Engineer: The target is glutaminase (glsA) from Synechocystis sp.: MGIGVNSDPKVVHHQSIPKPNAMAIANYRAITTKQWQTWVEAARLQALNGKLPQYIPQLSLVDPGNFALDIGDQNGIIYEAGDTDLTFSLMSVVKPFLWLYILHHRGWQWAEQKVGDRPSHLPFNSVEQLEQDGGYPRNTMVNSGAICLAGHIPGATIEQRCENFLTWLNHTAQCQLWLDQELLASVHSLPNPRNLAIAHLLAAKGYVEDATLALETYNQLCCLSGCLKDLFKLGLMLQCPQPPLQPDTTARVKATMAKAGLYEMSEAFFRRTGFICKSGVSGLILACLPAPSPTIFACYSPPLNEEGNPVAPLALLEFLAEFTSRN

The starting nanobody, numbered sequentially along its chain, is: EVQLVESGGGLVQPGGSLRLSCAASGFTFSDYGMAWYRQAPGKGRELVAMIYSGGSRNYAKSVKGRFTISRDNAKNTLYLQMNSLRPEDTAVYYCANWTRTGDTMTSYWGQGTLVTVSS

In silico complex, binder last:
Amino acid sequence: MGIGVNSDPKVVHHQSIPKPNAMAIANYRAITTKQWQTWVEAARLQALNGKLPQYIPQLSLVDPGNFALDIGDQNGIIYEAGDTDLTFSLMSVVKPFLWLYILHHRGWQWAEQKVGDRPSHLPFNSVEQLEQDGGYPRNTMVNSGAICLAGHIPGATIEQRCENFLTWLNHTAQCQLWLDQELLASVHSLPNPRNLAIAHLLAAKGYVEDATLALETYNQLCCLSGCLKDLFKLGLMLQCPQPPLQPDTTARVKATMAKAGLYEMSEAFFRRTGFICKSGVSGLILACLPAPSPTIFACYSPPLNEEGNPVAPLALLEFLAEFTSRN
Amino acid sequence: EVQLVESGGGLVQPGGSLRLSCAASGFTFSDYGMAWYRQAPGKGRELVAMIYSGGSRNYAKSVKGRFTISRDNAKNTLYLQMNSLRPEDTAVYYCANWTRTGDTMTSYWGQGTLVTVSS
């Protein structure tokens, strides 16, 4: 039995428990509407200096002033701002849910043979990191891990595999996500030699059976789209799993997000704030916030910083972290 | 230090036009995005228009097609051209940004200019 020593409970303190003073003040329902408005205003001003991604044409053309925010728990919305009817693609925000899908259906013992749970030293799309690791992806939040797992979704065709994942996710999280065919066409219109090289290396090293199948399934999953309500429900599923989802399964997904969900800033941000986040280049941050009542932060704002994280959502999380640590 | 000074507000009839200006000083104007906000009596401050550091522009739904944000970097001035004005556009209009003074990035706001749209 290869149950790894990597499951040492003493290592999880960075992933699930905030500093004691932060927990004592984490009553998000006590924050006034005026304070929220002030923070949203400040965060959106910071985004004035952010940039849209240039490597996916559909994303470079969105209105940079699009903004939507929900924060809440299983008892409802605490604060809401912006235009909650806006739609967006999940892009990399789909990766935690692909990980959840694989863990739920295949189990940890199978999954750890295909993908690791450690941070990457190089960029999220690095072929070099995958080469250095012999084709074994560092984690599921980087492209190599996500492409690997996409290659293991069951189905007779790429379309059936995407539909199997989509149907499961919509049912389990009570979402109404859909595959954005126009965005998918845009993704297909541009060469992506790094992802192609990743998929071929995974296949050459035996981590997927078919490079093209894995890559195209991954491309379709990244083009799943929804609105703020869907993003919030995805967060609620992670924070408040319902049967048949096991709490240990969602805990593993959140542990990976804490290590790798915000690119190179992931571990430092989690250590400082206790917030467990995943960003996406469409302008999303989904975060699980520590509190007596498990809290979800879901925010859409397209302008990104140099690391690829959305400026306004990150600024809001910084304001929340500072406020809760002082009170 | 950073200063933002709005001008050009006044009384105008519905359907009319008005151009607001914001004179900026104390920072490298061309390096930073700028925004117009407005606040009607008894309401919270709301976004009207943004111009991003990369040149992209954004408008609130309520003003899109009627208002145009622009800038003149040689004059360090931000503009808001307001056409087809409506009574619900009545508000104090503020320009704002996020920029550096010394070692610190922070928000800066003008004192505001009043626009009244009334028949």
């Amino acid at each position: 039995m290869g149950i790894g020593v990597n499951s040492d409970p003493k290592v999880v303190h960075h992933q699930s428990i905030p500093k004691p003073n932060a927990m004592a003040i984490a009553n998000y329902r006590a924050i006034t509407t005026k304070q929220w408005q002030t923070w949203v205003e400040a965060a959106r001003l910071q985004a004035l200096n952010g940039k849209l991604p240039q490597y996916i044409p559909q994303l470079s053309l969105v209105d940079p002033g699009n903004f939507a925010l929900d924060i809440g728990d299983q008892n409802g919305i605490i604060y809401e701002a912006g235009d909650t009817d806006l739609t967006f693609s999940l892009m990399s925000v789909v990766k935690p849910f692909l990980w959840l899908y694989i863990l739920h259906h295949r189990g940890w013992q199978w999954a750890e043979q295909k993908v690791g749970d450690r941070p990457s030293h190089l960029p999220f799309n690095s072929v070099e990191q995958l080469e250095q690791d012999g084709g074994y992806p560092r984690n599921t939040m980087v492209n190599s891990g996500a492409i690997c797992l996409a290659g293991h979704i069951p189905g007779a065709t790429i379309e059936q595999r995407c539909e199997n994942f989509l149907t499961w996710l919509n049912h389990t999280a009570q979402c109404q996500l859909w595959l954005d065919q126009e965005l998918l066409a845009s993704v297909h219109s541009l060469p992506n030699p790094r992802n192609l090289a990743i998929a071929h290396l995974l296949a050459a090293k035996g981590y997927v059976e078919d490079a093209t199948l894995a890559l195209e399934t991954y491309n379709q999953l990244c083009c799943l789209s929804g609105c703020l309500k869907d993003l919030f429900k995805l967060g609620l599923m992670l924070q408040c799993p319902q049967p048949p989802l096991q709490p240990d399964t969602t805990a593993r997904v959140k542990a990976t997000m804490a290590k790798a969900g915000l690119y190179e800033m992931s571990e430092a941000f989690f250590r400082r704030t206790g917030f467990i986040c995943k960003s996406g280049v469409s302008g999303l941050i989904l975060a699980c916030l520590p509190a007596p009542s498990p809290t979800i932060f879901a925010c859409y704002s397209p302008p990104l910083n140099e690391e690829g994280n959305p400026v306004a959502p990150l600024a809001l999380l910084e304001f929340l972290a500072e406020f809760t640590s002082r009170n | 230090e950073v200063q933002l000074v709005e001008s050009g507000g006044g009384l105008v009839q519905p359907g009319g036009s008005l151009r607001l200006s914001c004179a900026a000083s104390g920072f490298t104007f061309s390096d930073y995005g700028m925004a117009w906000y407005r606040q009607a009596p008894g309401k919270g401050r709301e976004l009207v228009a943004m111009i991003y550091s990369g040149g992209s522009r954004n408008y609130a739904k309520s003003v899109k097609g009627r208002f145009t944000i622009s800038r003149d970097n040689a004059k360090n001035t931000l503009y808001l051209q307001m056409n087809s004005l409506r009574p619900e556009d009545t508000a104090v209009y503020y320009c704002a940004n996020w920029t550096r003074t010394g070692d610190t990035m922070t928000s800066y706001w003008g004192q505001g200019t009043l626009v009244t749209v009334s028949s």

Analyst: All structures and binding effects here are computed, not measured.

Engineer: Does M50K+N97M render the binder less effective?

Analyst: Yes, far less, by prediction, so the start remains the incumbent. Its Met50 in CDR2 rests against target Arg44 and Leu48, while Asn97 in CDR3 only grazes target Leu45 and Leu48. The mutant has no reliable placement. Lysine may be unwelcome beside an arginine and a leucine, but either mutation could be responsible.

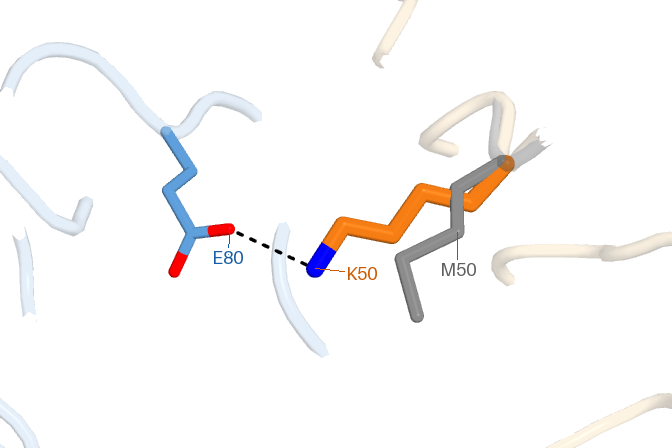
M50K near target Glu80, with the old binder overlaid on the new pose, the old side chain gray, the new one orange and target residues blue. The close-ups each come from a single predicted structure, whose polar contacts are dashed; the text counts only contacts that most of the models share.

Engineer: Assuming M50Q+M105N were built, would it beat the incumbent?

Analyst: Most likely, yes, and both mutations carry forward. Binder Gln50, polar but uncharged, stays against target Leu48 and lets go of Arg44. In CDR3, Met105 brushes target Asn49, whereas Asn105 has no lasting contact. These contacts don't explain the gain.

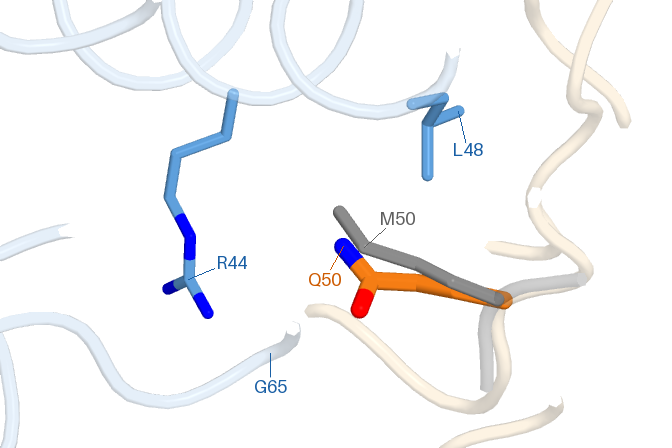
M50Q with target Arg44, Leu48 and Gly65.

Engineer: Can Q50E out-bind the new incumbent?

Analyst: No, it is predicted to fall short, so Gln50 stays. The binder sits differently, with Glu50 against target Leu45 instead of Leu48. Glutamate has nearly glutamine's shape, which suggests the cost lies in putting a charge beside these leucines.

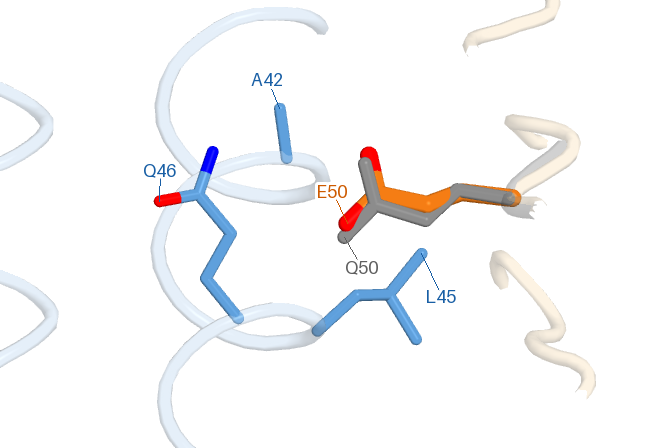
Q50E with target Ala42, Leu45 and Gln46, the old binder overlaid on the new pose.

Engineer: What is the expected binding outcome of G33H?

Analyst: Probably greatly diminished binding, so Gly33 is kept. This CDR1 glycine hydrogen-bonds through its backbone to target Asn49, and with histidine no dependable pose emerges. A bulky ring may prevent that close approach or alter the loop's shape.

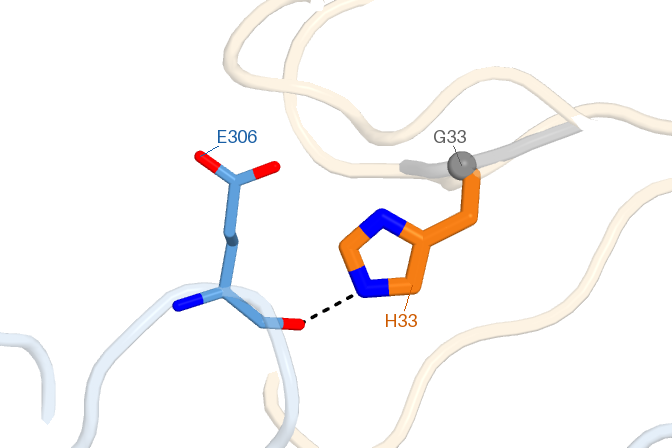
G33H with target Glu306, the old binder overlaid on the new pose.

Engineer: Does N105M+S107F make the binder less effective?

Analyst: Yes, it is predicted to be much less effective, and neither mutation is kept. In the incumbent's CDR3, Asn105 has no steady partner and Ser107 skims target Leu45. The mutant cannot be placed with confidence. Since the starting design accommodates Met105, I suspect the large phenylalanine, though it isn't tested alone.

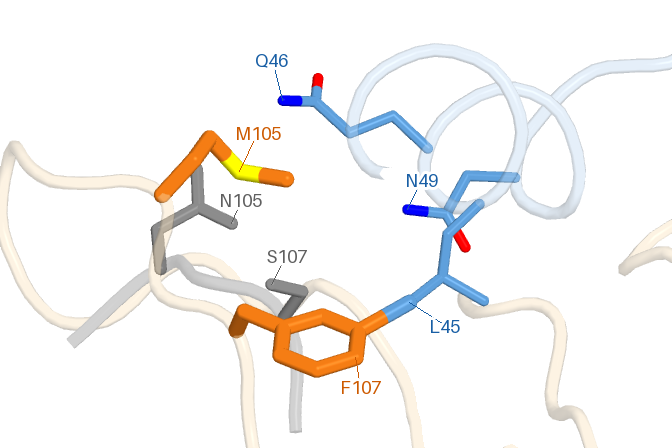
N105M+S107F with target Leu45, Gln46 and Asn49.

Engineer: If N58T were built, would it beat the incumbent?

Analyst: Probably not; it would fall far short, and the incumbent stands. Asn58 in CDR2 lies against Gly65 in a target loop, while the threonine mutant has no trustworthy pose. Threonine branches right next to the backbone, which may fit poorly here.

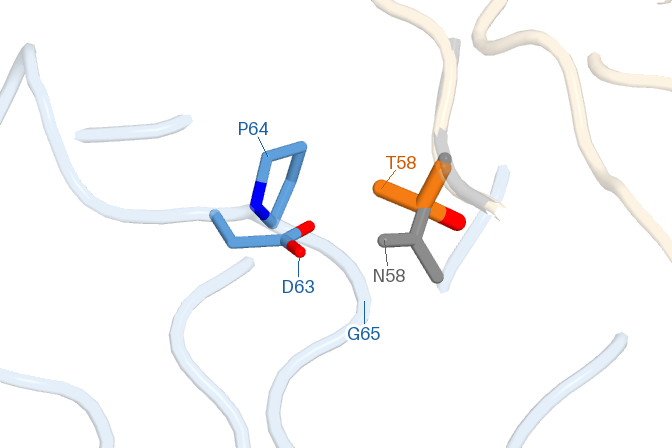
N58T with target Asp63, Pro64 and Gly65.

Engineer: Can N58S out-bind the incumbent?

Analyst: Yes, by a wide predicted margin, and it becomes the incumbent. Binder Ser58 trades the contact with target Gly65 for a hydrogen bond to Asp63, and the binder's framework Arg45 gains packing against target Glu41. Threonine also has a hydroxyl, so serine's advantage plausibly comes from offering one to the carboxylate without an extra methyl group to accommodate.

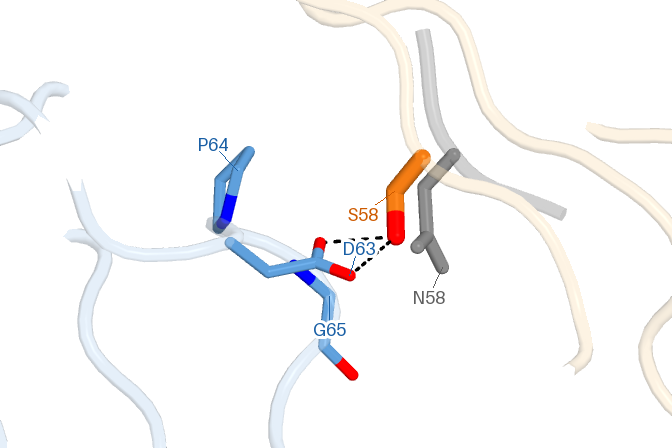
N58S with target Asp63, Pro64 and Gly65.

Engineer: What should we expect from M34E?

Analyst: Probably much weaker binding, so Met34 stays. This CDR1 residue hardly reaches target Leu48, yet the mutant has no convincing pose. The position usually points into a nanobody's core, so a buried charge may disturb the support for the loop.

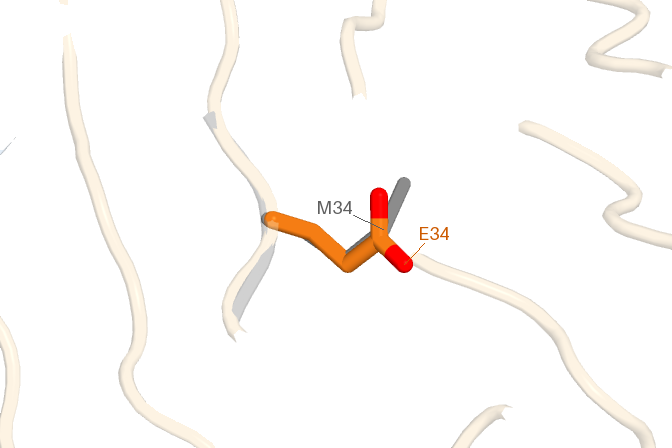
M34E with the old binder overlaid on the new pose and no target residue close enough to draw.

Engineer: Does Q50K render the binder less effective?

Analyst: Yes, far less in the prediction, and Gln50 is retained. Its contact with target Leu48 gives way to an uncertain placement, and this time lysine is the only change. With methionine and glutamine accommodated and glutamate also unfavorable, binder position 50 appears to prefer a neutral side chain.

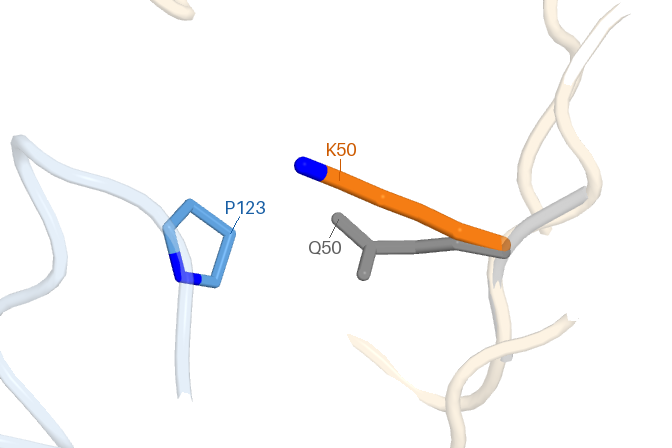
Q50K with target Pro123, the old binder overlaid on the new pose.

Engineer: Assuming Y52W+N97R+W98S were built, would it beat the incumbent?

Analyst: Probably not; they'd be about even, so the incumbent holds. In CDR2, both Tyr52 and Trp52 nestle against target Ala47, Leu48, Pro64 and Pro303. Tyrosine hydrogen-bonds to the target backbone at Pro64 and Gly65, whereas tryptophan does so at Ala47, Leu48 and Gly50.

In CDR3, Trp98 covers target Ala42, Leu45 and Gln46 and bonds through its backbone to Asn49. Ser98 instead meets target Leu48, still bonding to Asn49, and binder residue 97 grazes Leu45 either way. Binder Thr99 gains a backbone bond to target Asn49, but binder Gly33 and Ser53 lose theirs to Asn49 and Leu48. The gains and losses may simply cancel.

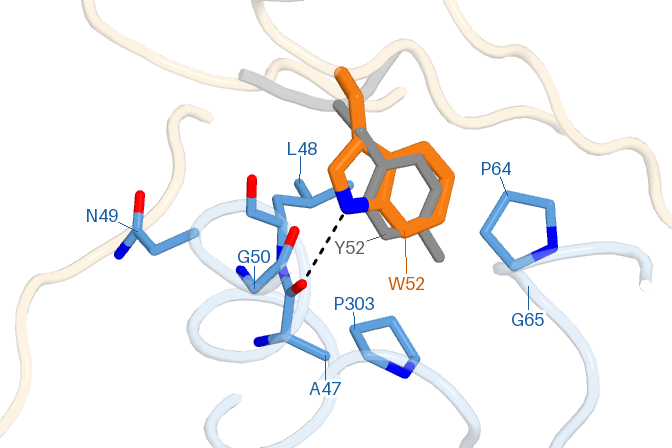
Y52W with target Ala47, Leu48, Asn49, Gly50, Pro64, Gly65 and Pro303.

Engineer: Can R57V+N97T+W98S out-bind the incumbent?

Analyst: Yes, it is predicted to, and all three carry forward. Binder residue 57 in CDR2 still only brushes target Pro64, as residue 97 does Leu45. Ser98 gives up tryptophan's contact with target Ala42 but keeps Leu45, Gln46 and the backbone bond to Asn49. Binder Asn105 now lies against target Gln46 and hydrogen-bonds to it, while binder Arg45 loses its packing against target Glu41. A smaller residue 98 may let CDR3 settle against the target helix, but no single mutation can take the credit.

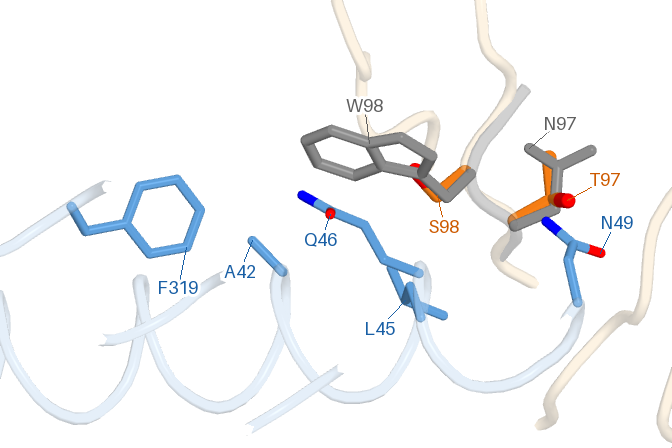
N97T+W98S with target Ala42, Leu45, Gln46, Asn49 and Phe319.

Engineer: What is the expected outcome of G33K+S98N?

Analyst: Probably sharply diminished binding, so neither is adopted. Binder Gly33 and Ser98 both make backbone bonds to target Asn49, and Ser98 also touches Leu45 and Gln46. The mutant has no credible pose. As with histidine, there may be no room for a large residue at 33, although Asn98 could contribute.

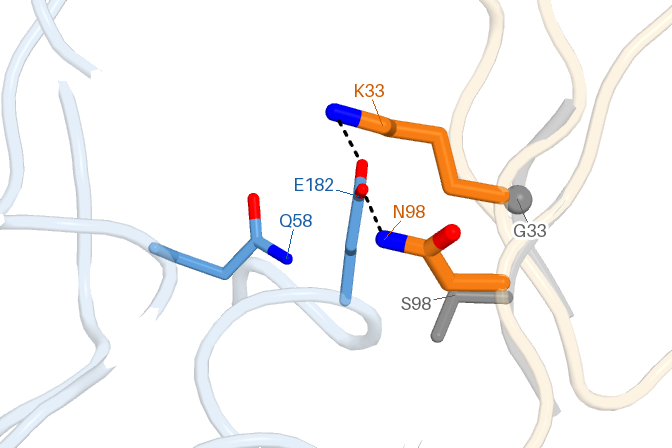
G33K+S98N with target Gln58 and Glu182, the old binder overlaid on the new pose.

Engineer: Does T97M+S98Y leave the binder less effective?

Analyst: Yes, modelled binding is weaker, and the incumbent stays. Binder Met97 skims target Leu45 just as threonine does. Tyr98 keeps contact with target Leu45 and Gln46 but loses the backbone bond to Asn49, and binder Asn105 loses both its bond and its packing with Gln46. The ring may displace the loop, though its effect isn't separated from methionine's.

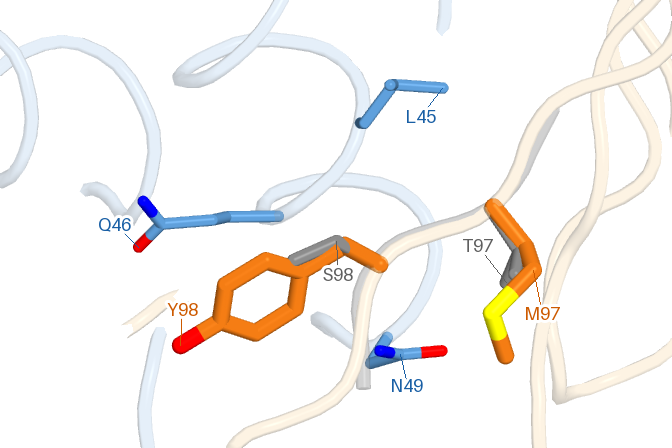
T97M+S98Y with target Leu45, Gln46 and Asn49.

Engineer: Were A35S+T97N+S98W built, would it beat the incumbent?

Analyst: Probably not; it would fall far short, and none of these is kept. Ala35 in CDR1 lightly touches target Leu45 and Leu48, binder Thr97 grazes Leu45, and Ser98 engages Leu45, Gln46 and Asn49. The mutant's placement is too uncertain to interpret. Earlier incumbents accommodate Asn97 and Trp98, so suspicion falls on a polar Ser35 near the leucines, without proof.

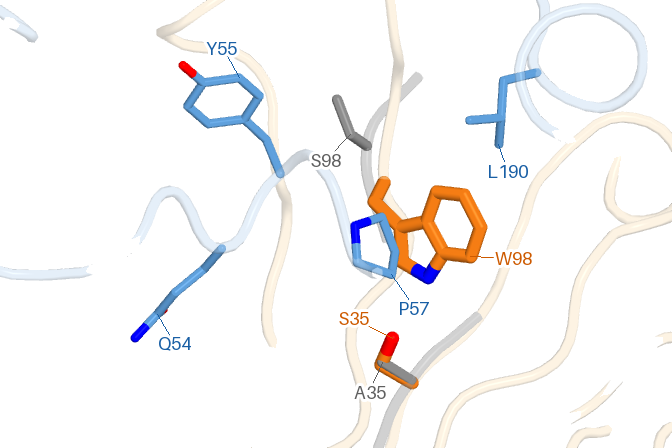
A35S+S98W with target Gln54, Tyr55, Pro57 and Leu190, the old binder overlaid on the new pose.

Engineer: Which design is best overall?

Analyst: The one carrying M50Q+R57V+N58S+N97T+W98S+M105N, which has a confidently modelled interface and is predicted to bind far better than the start: EVQLVESGGGLVQPGGSLRLSCAASGFTFSDYGMAWYRQAPGKGRELVAQIYSGGSVSYAKSVKGRFTISRDNAKNTLYLQMNSLRPEDTAVYYCATSTRTGDTNTSYWGQGTLVTVSS

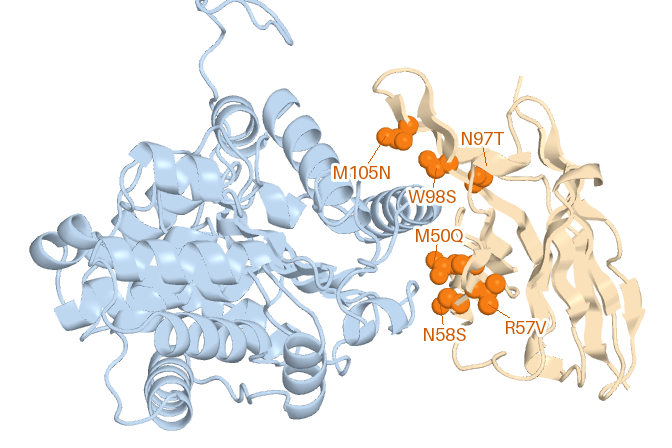
The whole final complex, target pale blue and binder pale orange, with side chains that differ from the start as orange spheres.

Engineer: What does this target want from a binder?

Analyst: The predictions favor covering the target helix from Glu41 to Asn49 and the loop from Asp63 to Gly65. Along the helix, binder Tyr37, Trp109 and Ala96 supply aromatic or small nonpolar surfaces against Glu41 and Leu45. Binder Gly33 and Ser98 make backbone bonds to Asn49, as Ser53 does to Leu48. An aromatic residue at binder 52 spans helix and loop, and the binder's positive Arg45 and Lys61 form salt bridges with target Glu41 and Asp83.

On the binder, they favor serine at 58, the clearest single gain, along with glycine at 33 and neutral glutamine at 50. Small Ser98, with Asn105 bonding to target Gln46, also looks favorable, though both come from combined mutations. They argue against charge at 34 or 50, bulk at 33 and threonine at 58, and more tentatively against serine at 35, tyrosine at 98 and phenylalanine at 107.